Q: A phenylalanine on one of the target's helices is ringed by binder side chains. What are the two proteins?

A: The target is a carboxymuconolactone decarboxylase family protein from Nonomuraea africana, and the binder is a nanobody. All structures and outcomes here are computed predictions, not laboratory measurements.

Q: Here are the sequences, each numbered sequentially rather than by an antibody scheme.

Target: MFGGRPPVEQIALLVAQENGCTYCVSAHTLRGSRMGLTAEELLRTRAAQDDDVHVGAVLALTQAIVRTAGRVDSAALATARAAGVTDEEVAEIVAHIALNTLSNYFSHVAEPDLDFPEVSA

Starting binder: QVQLVESGGGPVEAGGSLRLSCAASGRISKLYEMAWFRQAPGKEREFLSVLSWFFGLTSIADSVKGRFTMSRDPAKITVYLQMNGLKPEDTAVYYCAADPVTFGLLLGGYYDGLDWGQGTQVTVSS

A model of the two together, with the target as the first chain:
């Protein structure tokens, strides 16, 4: 698992941001807030940033993977590994990108009603 | 946020049956997941079943397969857990949960950020 932070929810928020899913960004912002992330941390997450060096590296790699559809260059991988991102964590990042992209695409198609505060992607 | 109210728990004799209900309140989307978990004394919370509301698909844990069935009422935002052939080891607090944004439970994952009900006690006497 990701080293004592809830980066799983931060990955979900960032993937929703990258895929332009306002419903998903809104839902994950609320969920992250309930898990103890501050408004500032949530904004930084949507920009693929976190003050924790390891979490920031997880988010940067996540963003790189989403934007390249997995065709990240070796420099991006090396940077993440230098910040302590393990091979297991890389595999988990890919899995969570896939999971959240499925949900983001479903939300785009289904256009669910938003019954919590909106946060535009 | 989804507000969840479980009901239908209580004492039951071994071999008996019980149906739990979970009503969701508020303006929630019926597009994602609702699930049942249980927690026996001194144990971790255990996944039992999940229903994808939009797709109408269900998945049930191997430990209760053949005995427990999850269903829904399409006219209400209500899911049920039908429990047959109850055993003393089924004694636990049973929780309803909801995921309003992903299908993580159906696809074999688990997210800590689920919305949880307060739980309902099921006690199976021998």
């Amino acid at each position: 698992m990701f080293g004592g932070r809830p980066p799983v929810e931060q990955i979900a928020l960032l993937v929703a941001q990258e895929n332009g899913c306002t419903y998903c960004v809104s839902a994950h912002t609320l969920r992250g807030s309930r898990m103890g992330l501050t408004a500032e941390e949530l904004l930084r997450t949507r920009a693929a940033q976190d003050d924790d060096v390891h979490v920031g590296a997880v988010l940067a790699l996540t963003q790189a993977i989403v934007r390249t559809a997995g065709r990240v260059d070796s420099a991006a991988l090396a940077t993440a590994r230098a910040a302590g991102v393990t091979d297991e964590e890389v595999a988990e990042i890919v899995a969570h990108i896939a999971l959240n992209t499925l949900s983001n695409y479903f939300s785009h198609v289904a256009e669910p009603d938003l019954d919590f505060p909106e946060v535009s992607a | 946020q989804v507000q969840l109210v479980e009901s239908g728990g209580g004492p039951v004799e071994a071999g008996g049956s019980l149906r739990l209900s979970c009503a969701a309140s508020g303006r929630i989307s019926k597009l994602y997941e609702m699930a049942w978990f249980r927690q026996a004394p001194g144990k971790e919370r255990e996944f039992l079943s999940v229903l994808s509301w939009f797709f109408g698909l269900t998945s049930i844990a191997d430990s209760v397969k053949g005995r427990f069935t999850m269903s829904r009422d399409p006219a209400k935002i209500t899911v049920y857990l039908q429990m047959n052939g109850l055993k003393p080891e089924d004694t636990a607090v049973y929780y309803c949960a909801a995921d309003p944004v992903t299908f993580g439970l159906l696809l074999g994952g688990y997210y800590d950020g689920l919305d949880w009900g307060q739980g309902t006690q099921v006690t199976v006497s021998s």

Evaluate Y32L: better binder, worse binder, or equivalent?

A: A much worse binder is predicted. In CDR1, binder Tyr32 rests against target Tyr23 and Phe106 and hydrogen-bonds to Ser107. Leucine has neither ring nor hydroxyl, which may explain why no reliable complex emerges.

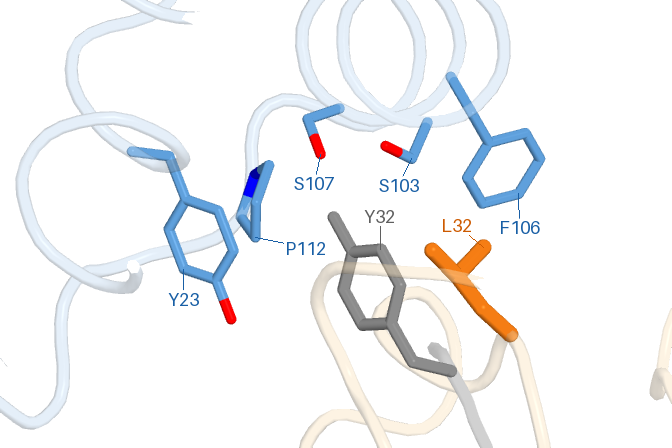
Y32L near target Tyr23, Phe106 and Ser107, with the old side chain gray, the new one orange and target residues blue. Here and below, any dashes link polar atoms that lie close in one sampled model; some don't hold up in repeat predictions, and the text doesn't count them.

Q: Would F103P/Y111L bind more weakly than the running best, or more strongly?

A: Far more weakly, by prediction, with no dependable placement. Both edits lie in CDR3. Binder Phe103 covers target Leu102 and Phe106, while Tyr111 has no steady contact. Losing that hydrophobic cover is a plausible cause, though the edits are not separated.

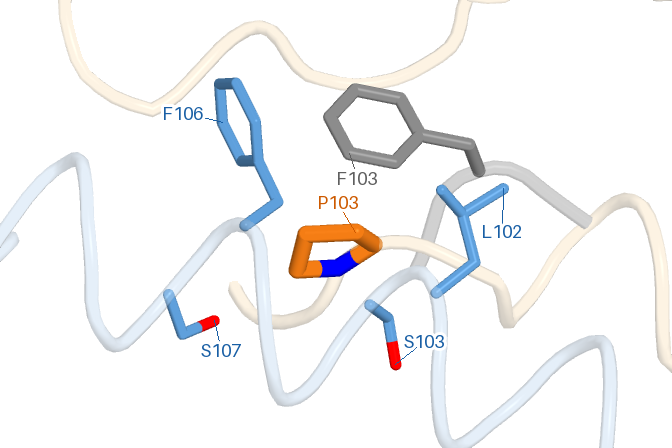
F103P near target Leu102 and Phe106.

Q: Does I28L/V101I bind more tightly than the running best?

A: No; predicted binding is much weaker and the docking uncertain. The backbone of Ile28 in CDR1 hydrogen-bonds to target Asp115. Val101 in CDR3 nestles among target Tyr23, Cys24, Ala27 and His28, where an extra carbon may not fit, but either edit could be responsible.

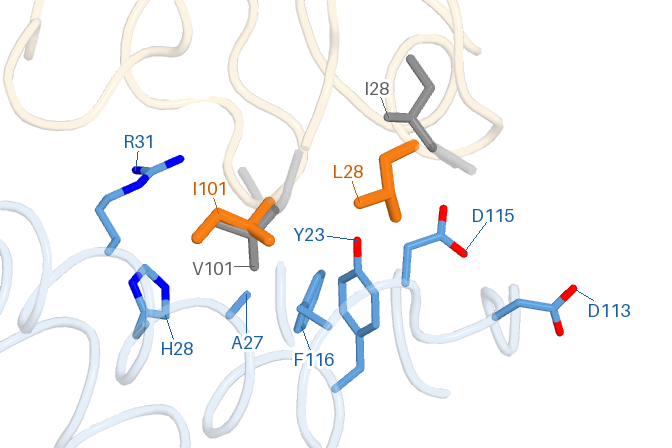
I28L/V101I near target Tyr23, Ala27, His28 and Asp115.

Q: How would Y32I/V101Y change the interaction?

A: It is expected to weaken it greatly, leaving no trustworthy arrangement. Isoleucine cannot make binder Tyr32's bond to target Ser107, and tyrosine may overfill Val101's niche. Their shares of the loss are unknown.

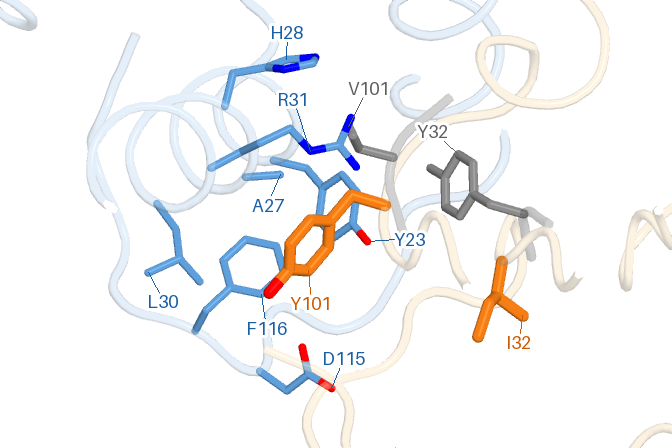
Y32I/V101Y laid onto the earlier design's pose, near target Tyr23, Ala27 and His28.

Q: Is complex formation favoured or disfavoured by F55Y?

A: Strongly disfavoured in the prediction, which settles on no clear binding mode. Phe55 in CDR2 leans on target Phe106. The added hydroxyl might be awkward to bury, but the contacts do not explain so large an effect.

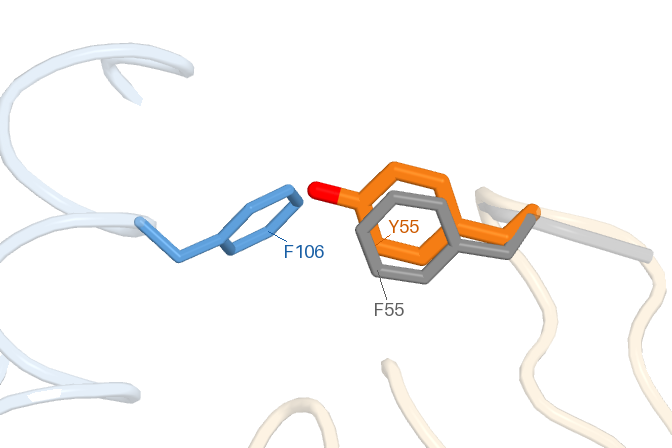
F55Y laid onto the earlier design's pose, beside target Phe106.

Q: Is I28Y/G113Q better, worse, or equivalent?

A: Far worse, as modelled, and it cannot be placed reliably. Both original residues bond through their backbones, Ile28 to target Asp115 and CDR3's Gly113 to target Arg31. Larger side chains at either position might disturb that geometry.

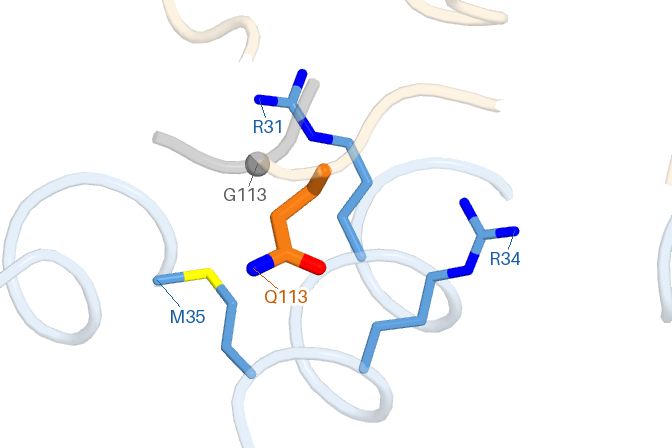
G113Q near target Arg31, Arg34 and Met35.

Q: Would Y32D/F103W bind more weakly or more strongly?

A: Much more weakly, the prediction suggests, with the complex unresolved. Binder Tyr32 and Phe103 both touch target Phe106. Aspartate brings charge to this hydrophobic patch and tryptophan brings bulk; either could be unwelcome.

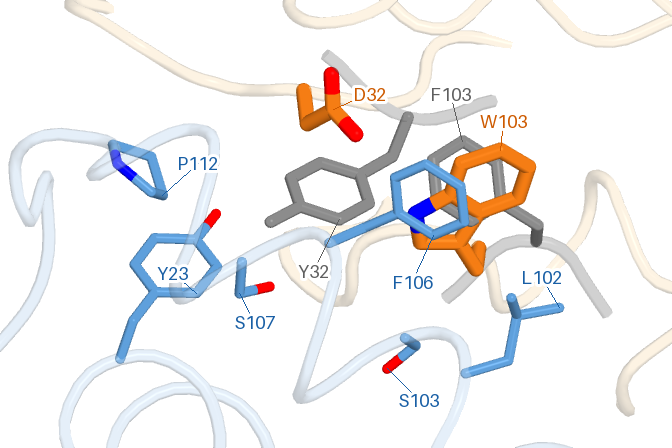
Y32D/F103W near target Tyr23, Leu102, Phe106 and Ser107.

Q: Does L31P bind more tightly?

A: Yes, it is predicted to, and it becomes the running best. Leu31 in CDR1 touches target Phe106 and Pro112, whereas proline makes no steady contact. However, binder Ile28 now meets target Asp113, Ser29 hydrogen-bonds to that residue's backbone, and binder Asp112 reaches target Arg5. Proline restricts the backbone, so it may hold the loop in a more suitable shape.

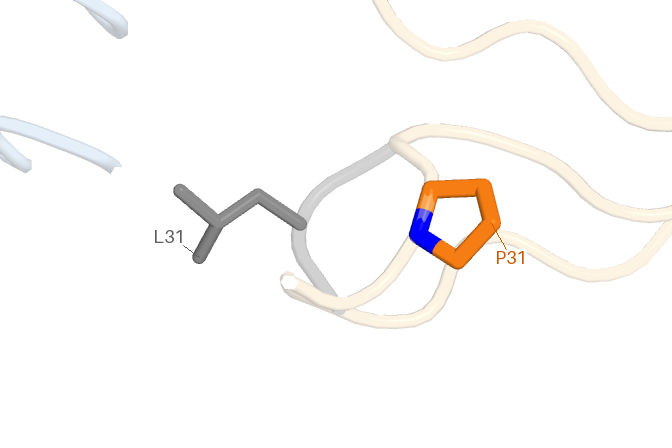
L31P, with the old binder laid onto the new pose and no target residue close enough to draw.

Q: How would I28T/V101G change the interaction?

A: It would weaken it sharply, by prediction. Binder Thr28 keeps the backbone bond to target Asp115 but loses Asp113. Gly101 only grazes target Tyr23, Ala27, His28 and Ser103, where valine fits closely and bonds to Ser103 through its backbone. New contacts from binder Tyr32, Thr102 and Asp112 do not compensate. The emptied niche is a likely cause, though not an isolated one.

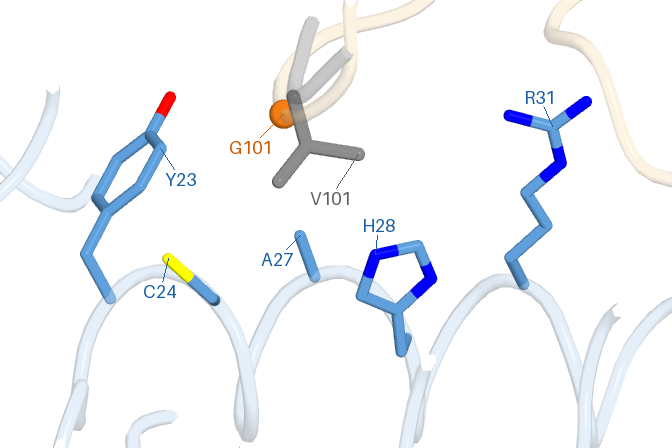
V101G near target Tyr23, Cys24, Ala27 and His28.

Q: Is complex formation favoured or disfavoured by G104N/Y111R?

A: Favoured in the model, so both CDR3 edits join L31P in the running best. Binder Gly104 merely brushes target Leu99, while asparagine sits against it. Arg111, like the tyrosine it replaces, has no steady contact. Binder Ile28 loses target Asp113, and binder Asp112 loses its salt bridge to Arg5. Better coverage of Leu99 may help, but neither edit can take the credit alone.

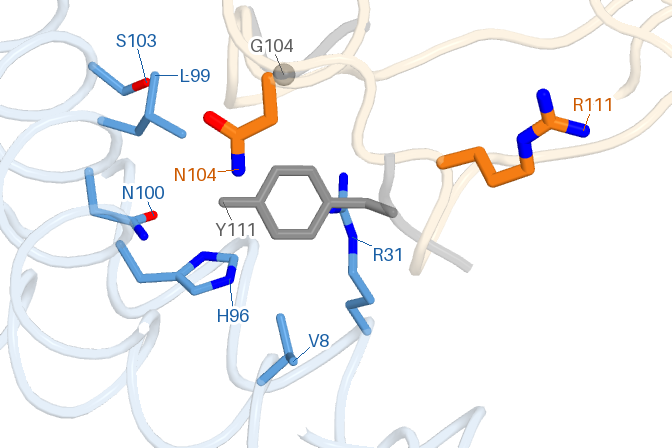
G104N/Y111R near target His96, Leu99 and Asn100.

Q: Evaluate Y110K: better, worse, or equivalent?

A: Much worse, as computed. In the running best, CDR3's Tyr110 hydrogen-bonds to target Glu92 and lies against His96 and Leu99. Lysine could in principle pair with the glutamate, yet makes no lasting contact. Binder Leu107 also loses target Leu102, and scattered gains elsewhere do not compensate.

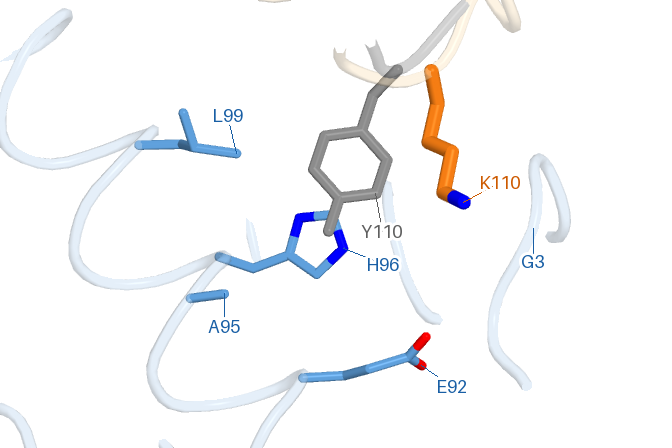
Y110K near target Glu92, His96 and Leu99.

Q: Would Y110Q bind more weakly or more strongly?

A: Weaker binding is predicted, though less drastically than with lysine. Glutamine can hydrogen-bond, but abandons tyrosine's partners and just skims target Val8. Binder Asn104 and Leu107 lose target Leu99 and Leu102 respectively, although Ile28 regains Asp113. Polarity alone seems insufficient.

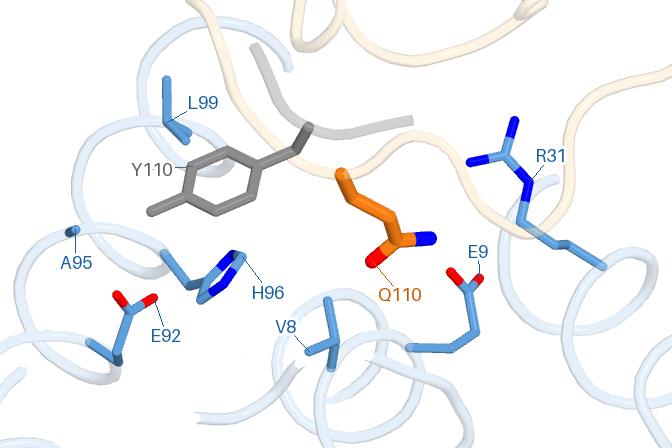
Y110Q near target Val8, Glu92, His96 and Leu99.

Q: Does N104M/Y110L bind more tightly?

A: No; modelled binding is far weaker. Binder Met104 keeps contact with target Leu99, but Leu110 meets Val8 in place of Glu92, His96 and Leu99, and Leu107 again loses target Leu102. Methionine's share is unknown, but all three replacements at 110 suggest a need for tyrosine's ring and hydroxyl.

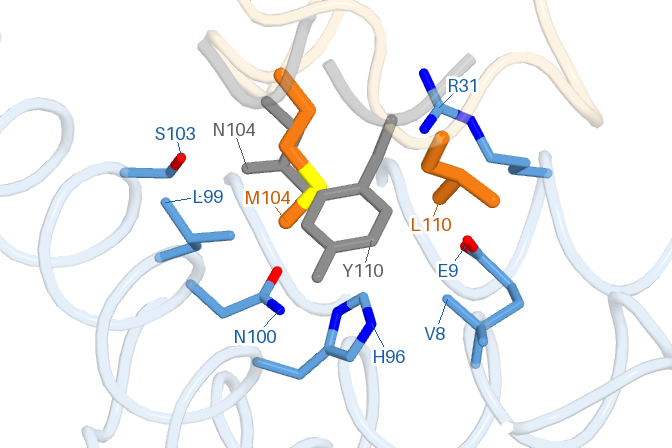
N104M/Y110L near target Val8, His96 and Leu99.

Q: How would D99G change the interaction?

A: It is predicted to weaken it severely, leaving no credible complex. Asp99 in CDR3 forms a salt bridge with target Arg31. Glycine removes the charge and may also loosen the loop.

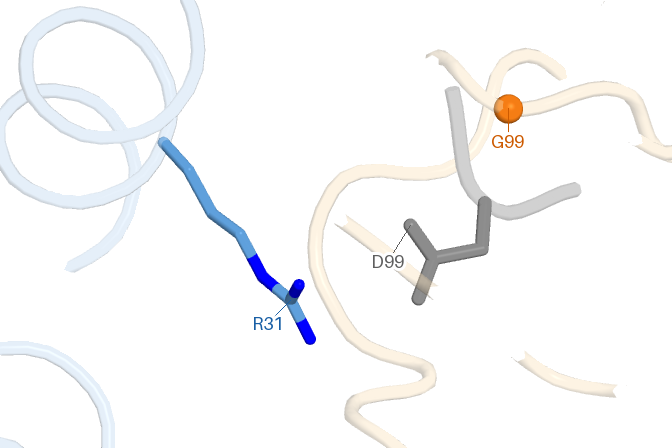
D99G beside target Arg31.

Q: Is complex formation favoured or disfavoured by D115E?

A: Neither; the prediction is about the same, and the edit is not carried forward. Binder Asp115 in CDR3 forms a salt bridge with target Arg34. Glutamate preserves it, while binder Ile28 regains target Asp113. The flexible arginine can probably accommodate either length.

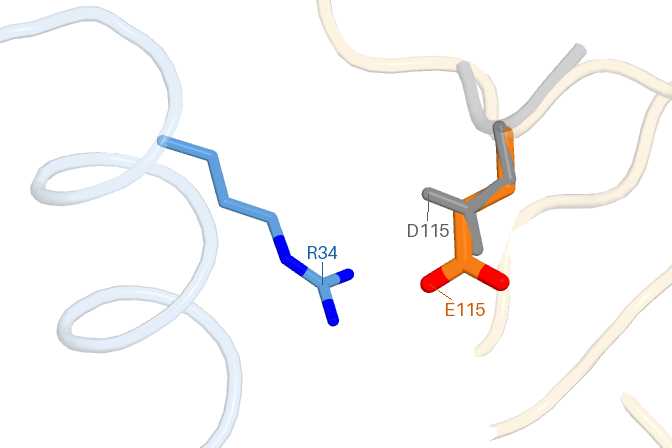
D115E beside target Arg34.

Q: Is D99G/P100L better, worse, or equivalent?

A: Far worse by prediction, with no reliable docking. The acid that pairs with target Arg31 is gone, as is the CDR3 proline whose backbone hydrogen-bonds to target Tyr23. D99G alone already does comparable damage, so this says little about P100L.

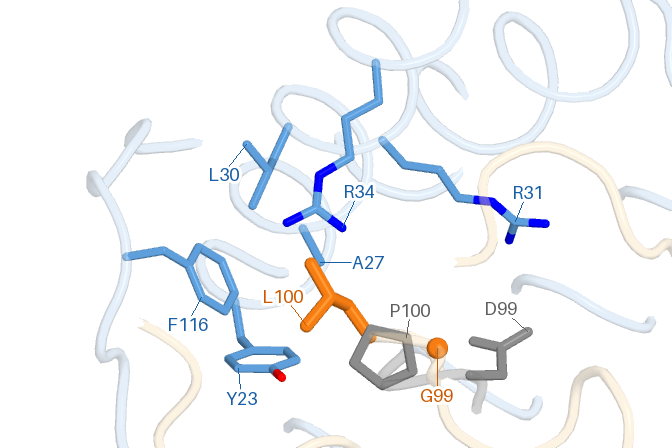
D99G/P100L near target Tyr23 and Arg31.

Q: Which design is best overall?

A: L31P/G104N/Y111R, which has a confidently modelled interface and is predicted to bind far better than the start.

Final binder: QVQLVESGGGPVEAGGSLRLSCAASGRISKPYEMAWFRQAPGKEREFLSVLSWFFGLTSIADSVKGRFTMSRDPAKITVYLQMNGLKPEDTAVYYCAADPVTFNLLLGGYRDGLDWGQGTQVTVSS

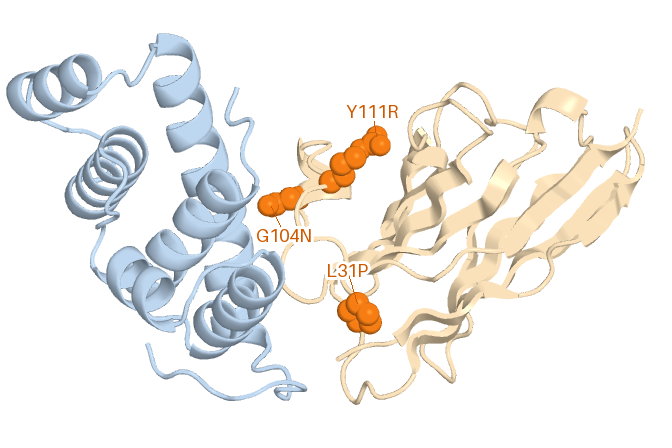
The final complex, with the target pale blue, the binder pale orange and side chains that differ from the start as orange spheres.

Q: What does this target want from a binder?

A: The predictions favor aromatic cover around target Phe106, supplied by binder Tyr32, Phe54, Phe55 and Phe103, with Tyr32 also bonding to Ser107. They favor tyrosine at binder 110, spanning target Glu92, His96 and Leu99, and acids facing the target's arginines: Asp99 for Arg31, and either aspartate or glutamate at 115 for Arg34. Proline suits binder 31, and Asn104 with Arg111 helps as a pair.

They argue against leucine at 32, tyrosine at 55, glycine at 99, and lysine or glutamine at 110. Less certainly, since these positions change only alongside others, they favor keeping valine at 101 for the niche beside target Ala27, phenylalanine at 103, and the backbone-bonding glycine at 113.